Substitutions in a minibinder against a phage tail terminator protein

The target was a phage tail terminator protein from Pasteurella multocida, possibly a single domain of it. The site was a patch of strands and adjoining loops, mixing hydrophobic side chains with polar and charged ones.

Target sequence: MLIHNQIRKEVIALIEERLPEVKGLHNGRVFFTDPKMQLPALSVYIEGAECEPVSIGHTHWESRLVIAIYIPFYSSEEKLDLLIEKIHNIISKHTYKNIDQVSPGYSFEYEYDFDNHVWLSGTLTYSIEYDFKEY

Starting binder, 68 residues: GDAEQHEKDEAEMERVYAILQSKDFRAKVLADLKSGKKDAVKLNDQLQERYRVLRRRRSAYEARLAAQ

The two are predicted to dock like this:
Amino acid sequence: MLIHNQIRKEVIALIEERLPEVKGLHNGRVFFTDPKMQLPALSVYIEGAECEPVSIGHTHWESRLVIAIYIPFYSSEEKLDLLIEKIHNIISKHTYKNIDQVSPGYSFEYEYDFDNHVWLSGTLTYSIEYDFKEY
Amino acid sequence: GDAEQHEKDEAEMERVYAILQSKDFRAKVLADLKSGKKDAVKLNDQLQERYRVLRRRRSAYEARLAAQ
Repeated sequence: MLIHNQIRKEVIALIEERLPEVKGLHNGRVFFTDPKMQLPALSVYIEGAECEPVSIGHTHWESRLVIAIYIPFYSSEEKLDLLIEKIHNIISKHTYKNIDQVSPGYSFEYEYDFDNHVWLSGTLTYSIEYDFKEY
Repeated sequence: GDAEQHEKDEAEMERVYAILQSKDFRAKVLADLKSGKKDAVKLNDQLQERYRVLRRRRSAYEARLAAQ
């Protein structure tokens, strides 16, 4: 959907401005088909989007905004945690054009590339709300 | 105060939502969209924007309460 692309673009632009140490910025999920992937890399995507109509031609949306950061596998969780803290502070404190609210509750997961030893990942997930005008 | 403004916002939000959801108003907006008239479409957009602003203020208020 156009609104989801606008949300992802806004978040990517914010990260690009505020966190220049991130080398790769990806609009959408990253597929690890390239072993020479530039790190640190960051992916922004949306999951579980549901809507309800509010008025004619206007819908109110809720979804999960997912931000995954990838660093080299043999780095440390401490270095990942520092990046995650910076990302969280950026995301949670920003006033968005395309997002009406980022909920205060969020989740976090570590993931390791045990198959290829390319990356170590931290994933932040936020509940977000936004409106969409169809006409 | 903050709590007083919240109660006023909730009352206004309820009134705006009732208009947006009414059968007569919705029919008027649909008729205007089909005919190219703008009166009800503009009002629909204005009320929707007001509802959105009020919803955002509710969310900010709830976030402040959770941070106490």

Helix 1 of the binder met target Val54 and Ser55, helix 2 covered target Ile56 and Tyr135, and helix 3 ran from those loop residues across the strands to target Gln101. All structures and outcomes here were computed, and none was checked by experiment.

1. The Glu62→Arg mutant ranked about the same as the starting design, which remained the current lead. Neither side chain at this helix 3 position kept a stable contact with the target, probably explaining why the charge reversal mattered so little.

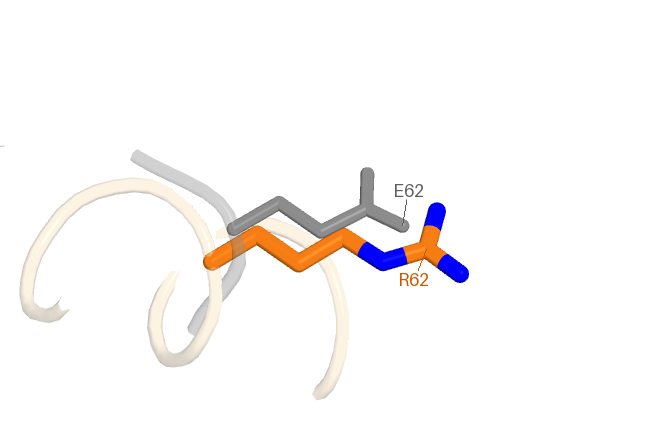
Binder Glu62→Arg, with the old side chain gray and the new one orange; target residues, blue in other close-ups, are too distant to be drawn. Throughout, dashed lines are the polar contacts of just the one model drawn; the text goes by what most predictions agree on, which may be fewer bonds.

2. Leu33→Ile with Arg55→Phe gave a far poorer predicted binder. Leu33 had rested against target Tyr135, while Arg55 had hydrogen-bonded to target His60 and paired with Asp131. The mutant could not be placed reliably. Phenylalanine can supply neither polar interaction, a plausible cause, although the isoleucine may have contributed.

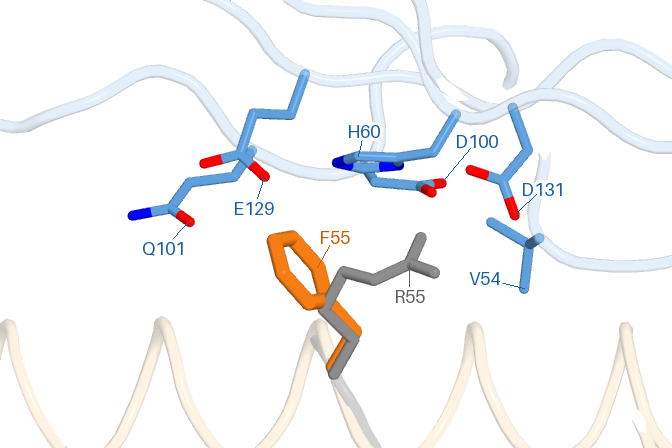
Binder Arg55→Phe, overlaid on the earlier pose, with target Val54, His60, Asp100, Gln101, Glu129 and Asp131.

3. Together, Leu20→Tyr, Arg26→Val and Arg56→Tyr ranked far worse. Leu20 had lain against target Ser55 and Arg26 against target Ile56, while Arg56 only grazed target Asp100. No dependable binding mode emerged, so crowding by Tyr20 and lost reach at Val26 remained conjectures.

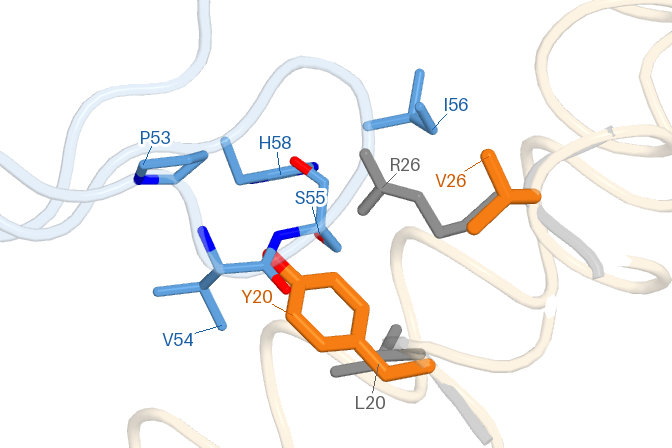
Binder Leu20→Tyr and Arg26→Val, overlaid on the earlier pose, with target Pro53, Val54, Ser55, Ile56 and His58.

4. Arg26→Gln, Asp45→Phe and Gln48→Met were jointly expected to reduce affinity. Besides the contact of Arg26 with target Ile56, they altered a polar network: Asp45 had bonded to target His58, Lys133 and Tyr135, and Gln48 to target Ser55 and Asp131. The new pose was uncertain, but hydrophobic replacements would be unlikely to sustain that network.

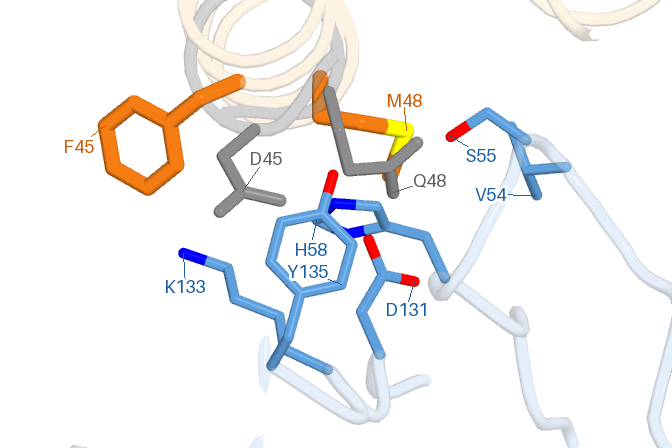
Binder Gln48→Met and Asp45→Phe, with target Val54, Ser55, His58, Asp131, Lys133 and Tyr135.

5. The mutant carrying Leu20→Phe, Arg26→Ala and Arg56→Glu ranked far worse, and its position on the target was unresolved. Alanine may have uncovered target Ile56, phenylalanine may have crowded target Ser55, or glutamate may have repelled target Asp100. These effects could not be separated.

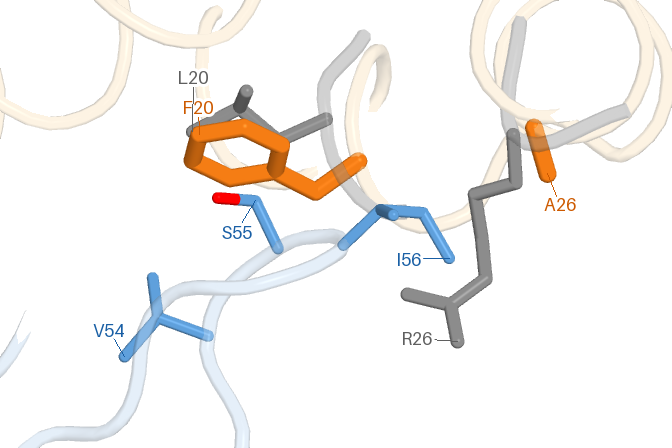
Binder Leu20→Phe and Arg26→Ala, overlaid on the earlier pose, with target Val54, Ser55 and Ile56.

6. Predicted binding was far poorer with Val41→Ala and Arg55→Tyr. Val41 had touched target Tyr135, which alanine would reach less easily, and tyrosine lacks the charge that had paired Arg55 with target Asp131. Either loss could have mattered, and there was no trustworthy pose to consult.

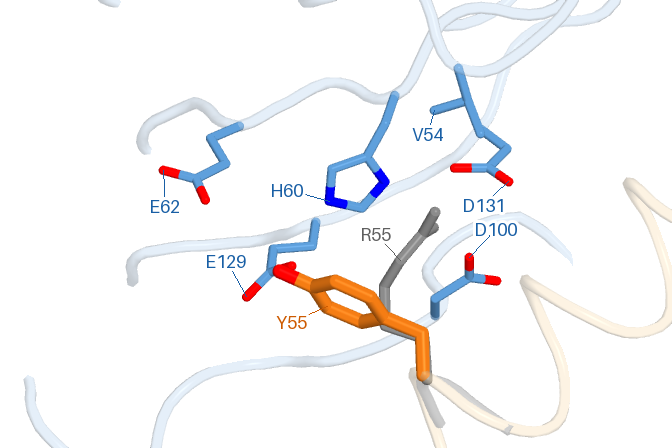
Binder Arg55→Tyr, overlaid on the earlier pose, with target Val54, His60, Glu62, Asp100, Glu129 and Asp131.

7. Arg56→Asn alone ranked better and became the current lead. Where the arginine had only brushed target Asp100, the shorter asparagine settled against it, and binder Arg55 gained a salt bridge to the same aspartate. Removing a long, positive side chain from an arginine-rich stretch may have helped its neighbour reach that acid.

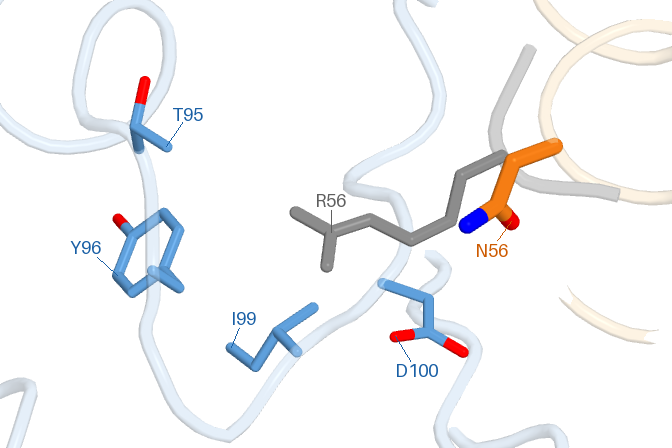
Binder Arg56→Asn, with target Thr95, Tyr96, Ile99 and Asp100.

8. Asp45→Ile was expected to reduce affinity sharply. The aspartate had hydrogen-bonded to target His58 and Tyr135 and formed a salt bridge with target Lys133. Isoleucine offers no such chemistry, and the mutant had no reliable placement, suggesting that this polar cluster anchored the binder.

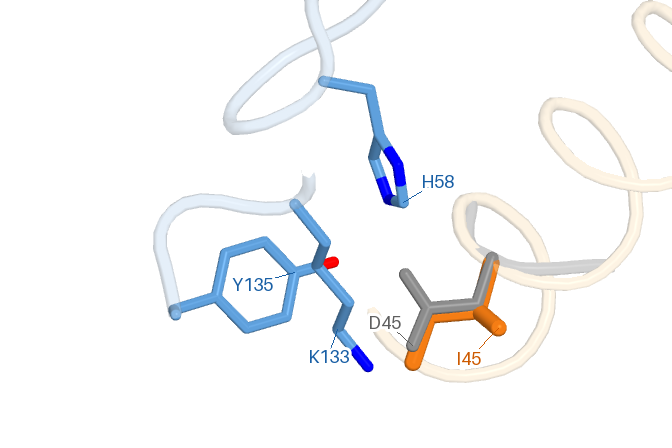
Binder Asp45→Ile, overlaid on the earlier pose, with target His58, Lys133 and Tyr135.

9. Combining Arg26→Glu, Leu33→Tyr and Arg52→Met produced a far poorer predicted binder. Arg26 and Leu33 had covered target Ile56 and Tyr135, respectively, while Arg52 lay against target Asp100 and Asp131, pairing with the former. Methionine cannot keep that salt bridge, but with the pose in doubt no single substitution could be blamed.

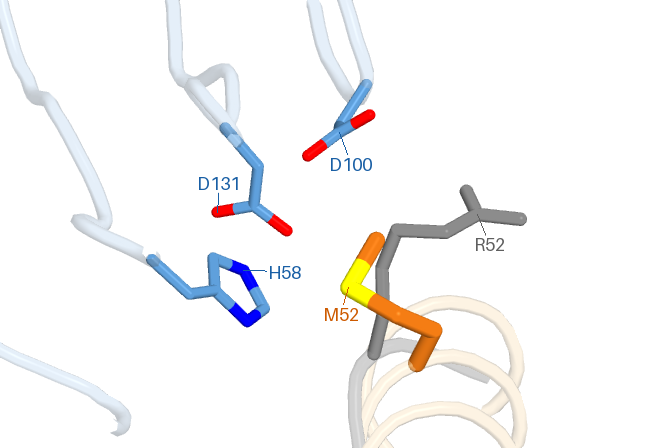
Binder Arg52→Met, with target His58, Asp100 and Asp131.

10. With Asp45→Gln, the mutant ranked far worse and lacked a convincing pose. Glutamine could in principle still hydrogen-bond to target His58 and Tyr135, but it is longer and has no charge to offer target Lys133. Polarity alone therefore seemed insufficient here.

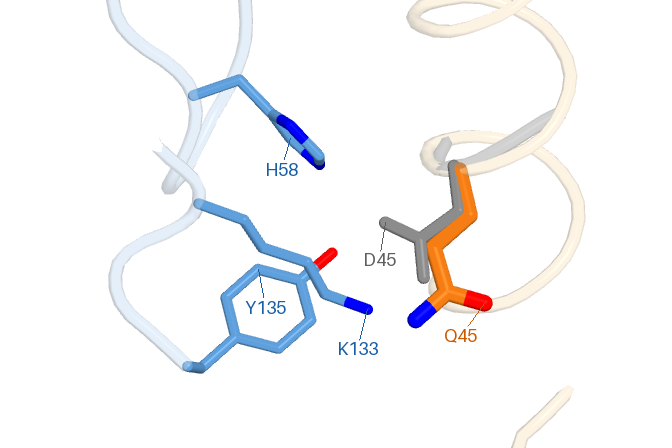
Binder Asp45→Gln, overlaid on the earlier pose, with target His58, Lys133 and Tyr135.

11. Gln48→Ser with Ser59→Arg gave a far better predicted binder, and both were carried into the current lead. Ser48 kept the hydrogen bond to target Ser55 and the contact with His58, giving up target Val54 and Asp131. Arg59 traded the serine's hydrogen bond to target Gln101 for close contact with that residue and a salt bridge to target Glu129. The new charge pair and an easier fit at position 48 were both plausible contributors, but neither substitution was tested alone.

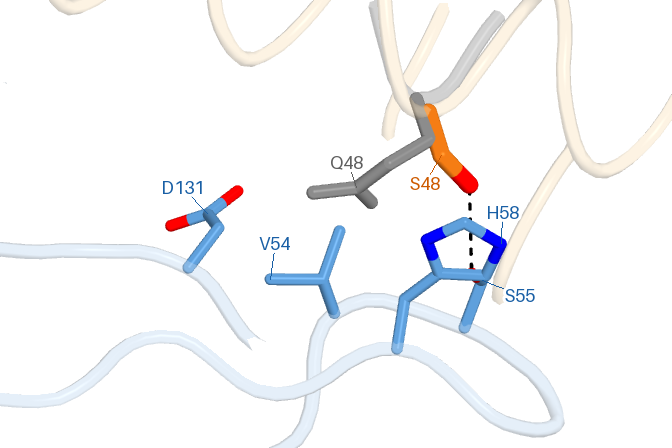
Binder Gln48→Ser, with target Val54, Ser55, His58 and Asp131.

12. Leu30→Ala plus Ser48→Gly ranked worse than the current lead. Ala30 scarcely reached target Ile56, which the leucine had covered, and Gly48 lost the hydrogen bond to target Ser55. Binder Asp45 also lost its bonds to target His58 and Lys133 and its close fit against Tyr135. New contacts, from binder Tyr17 to the target Pro53 backbone, Asn44 to target Ile56 and Glu49 to target Lys133, apparently did not compensate.

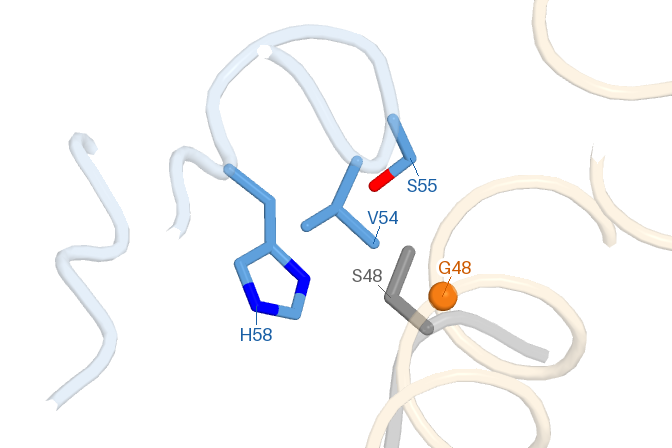
Binder Ser48→Gly, with target Val54, Ser55 and His58.

13. A large drop in affinity was predicted for Leu20→Gln, Asp45→Thr and Arg52→Ser together. Leu20 had adjoined target Ser55, while Asp45 and Arg52 had supplied charges opposite target Lys133 and Asp100. No binding mode was clear, though the result fitted the earlier sensitivity of position 45.

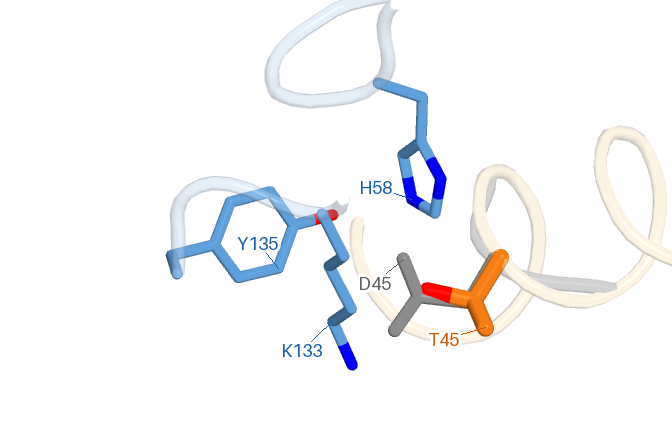
Binder Asp45→Thr, overlaid on the earlier pose, with target His58, Lys133 and Tyr135.

14. Ser22→Asp, Leu43→Lys and Ala63→Arg were together expected to enhance affinity, and all entered the current lead. Binder positions 22, in a loop, and 43, in helix 3, had no persistent target contact before or after. Nor had Ala63, but the much longer arginine hydrogen-bonded to target Gln101 and the Val102 backbone, while binder Asn56 gained a hydrogen bond to Gln101. This extension of the interface was the likeliest explanation, although the other substitutions may have helped indirectly.

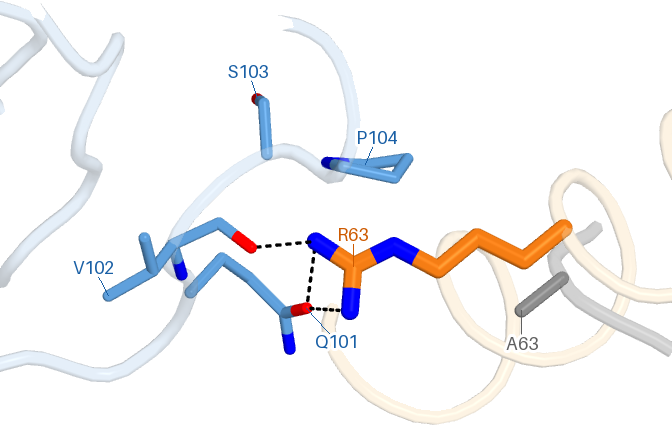
Binder Ala63→Arg, with target Gln101, Val102, Ser103 and Pro104.

15. The Leu33→Met, Arg55→Lys and Asn56→Phe mutant ranked far worse, and the binder shifted on the target. Met33 touched target Ile56 as well as Tyr135, but Lys55 left target His60 and Asp131 for target Glu52, and Phe56 lost hold of target Gln101. Binder Leu30 moved from target Ile56 to Glu134 and Tyr135, binder Leu20 picked up Ile56, and binder Gln21 and Val41 lost their contacts with target Val54 and Tyr135. In this combination, keeping a positive charge at position 55 did not preserve the pose.

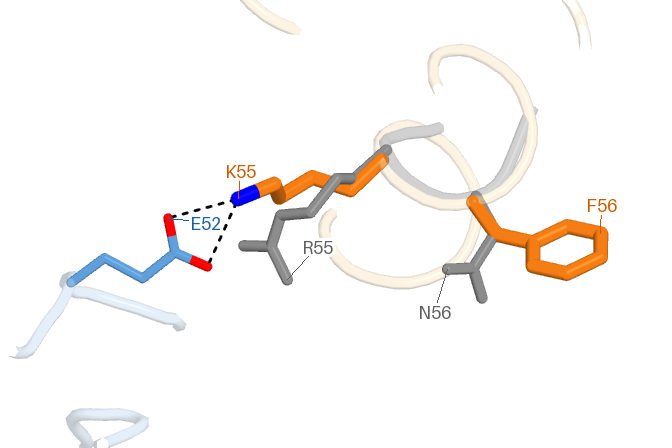
Binder Arg55→Lys and Asn56→Phe, with the old binder overlaid on the new pose, beside target Glu52.

16. Ser48→Arg made a far poorer predicted binder. The arginine stayed against target His58, hydrogen-bonded to it and paired with target Asp131, while binder Asn44 took over the hydrogen bond to target Ser55. These contacts did not explain the decline. Fitting a long, charged side chain into the middle of the interface may have been costly.

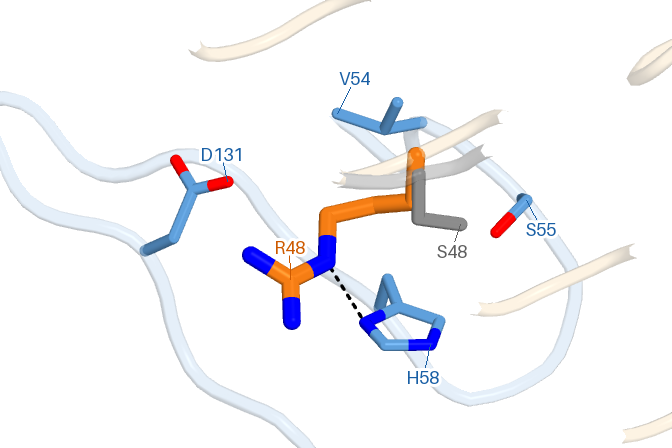
Binder Ser48→Arg, with target Val54, Ser55, His58 and Asp131.

17. Tyr17→Leu, Leu20→Pro and Leu33→Gly ranked far worse as a set. Tyr17 had only skimmed target Pro53 and Val54, whereas the leucines had sat against target Ser55 and Tyr135. The mutant could not be positioned with confidence. Proline and glycine both tend to destabilize helices, so the fold may have suffered along with the contacts.

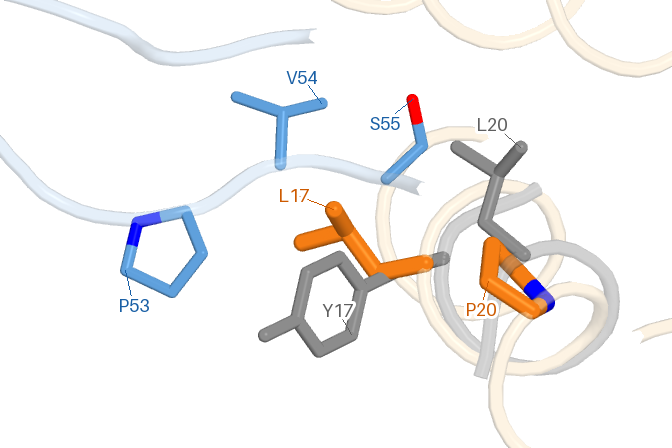
Binder Leu20→Pro and Tyr17→Leu, overlaid on the earlier pose, with target Pro53, Val54 and Ser55.

The best design overall was mutant 14, carrying Ser22→Asp, Leu43→Lys, Gln48→Ser, Arg56→Asn, Ser59→Arg and Ala63→Arg. It ranked far better than the start, and its interface was predicted with confidence.

Final sequence: GDAEQHEKDEAEMERVYAILQDKDFRAKVLADLKSGKKDAVKKNDQLSERYRVLRNRRRAYERRLAAQ

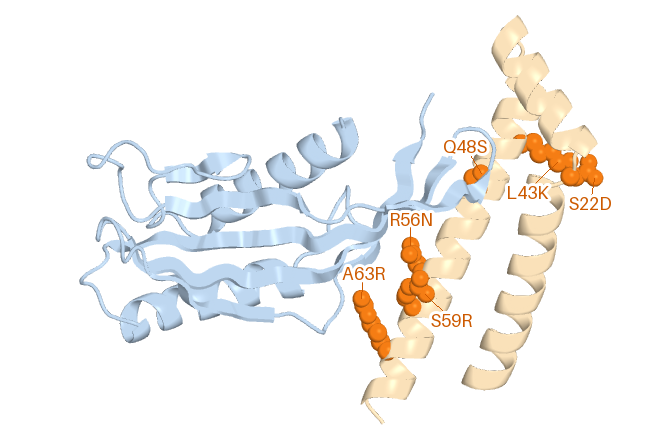
The final complex, with the target pale blue, the binder pale orange and side chains that differ from the start as orange spheres.

The predictions favored a binder whose helix 3 matched the target's polar surface. The clearest requirement was aspartate at binder position 45, facing target His58, Lys133 and Tyr135. Arginines at 52, 55 and 59 met target Asp100, Asp131 and Glu129, respectively, and another at 63 reached target Gln101 and Val102, although the evidence for each came from combined substitutions. Compact polar residues suited the positions among them: serine at 48, beside target Ser55, and asparagine at 56, near target Asp100 and Gln101.

Around the target's loops, the favored design kept binder Arg26, Val29 and Leu30 over target Ile56, and binder Leu33 and Val41 against target Tyr135, with the amides of binder Gln21 and Asn44 bonding to the target backbone. The predictions argued most directly against replacing Asp45 or placing arginine at 48. With less certainty about individual causes, they also disfavored replacing Arg52 or Arg55, trimming the hydrophobic contacts, and putting proline or glycine into the helices.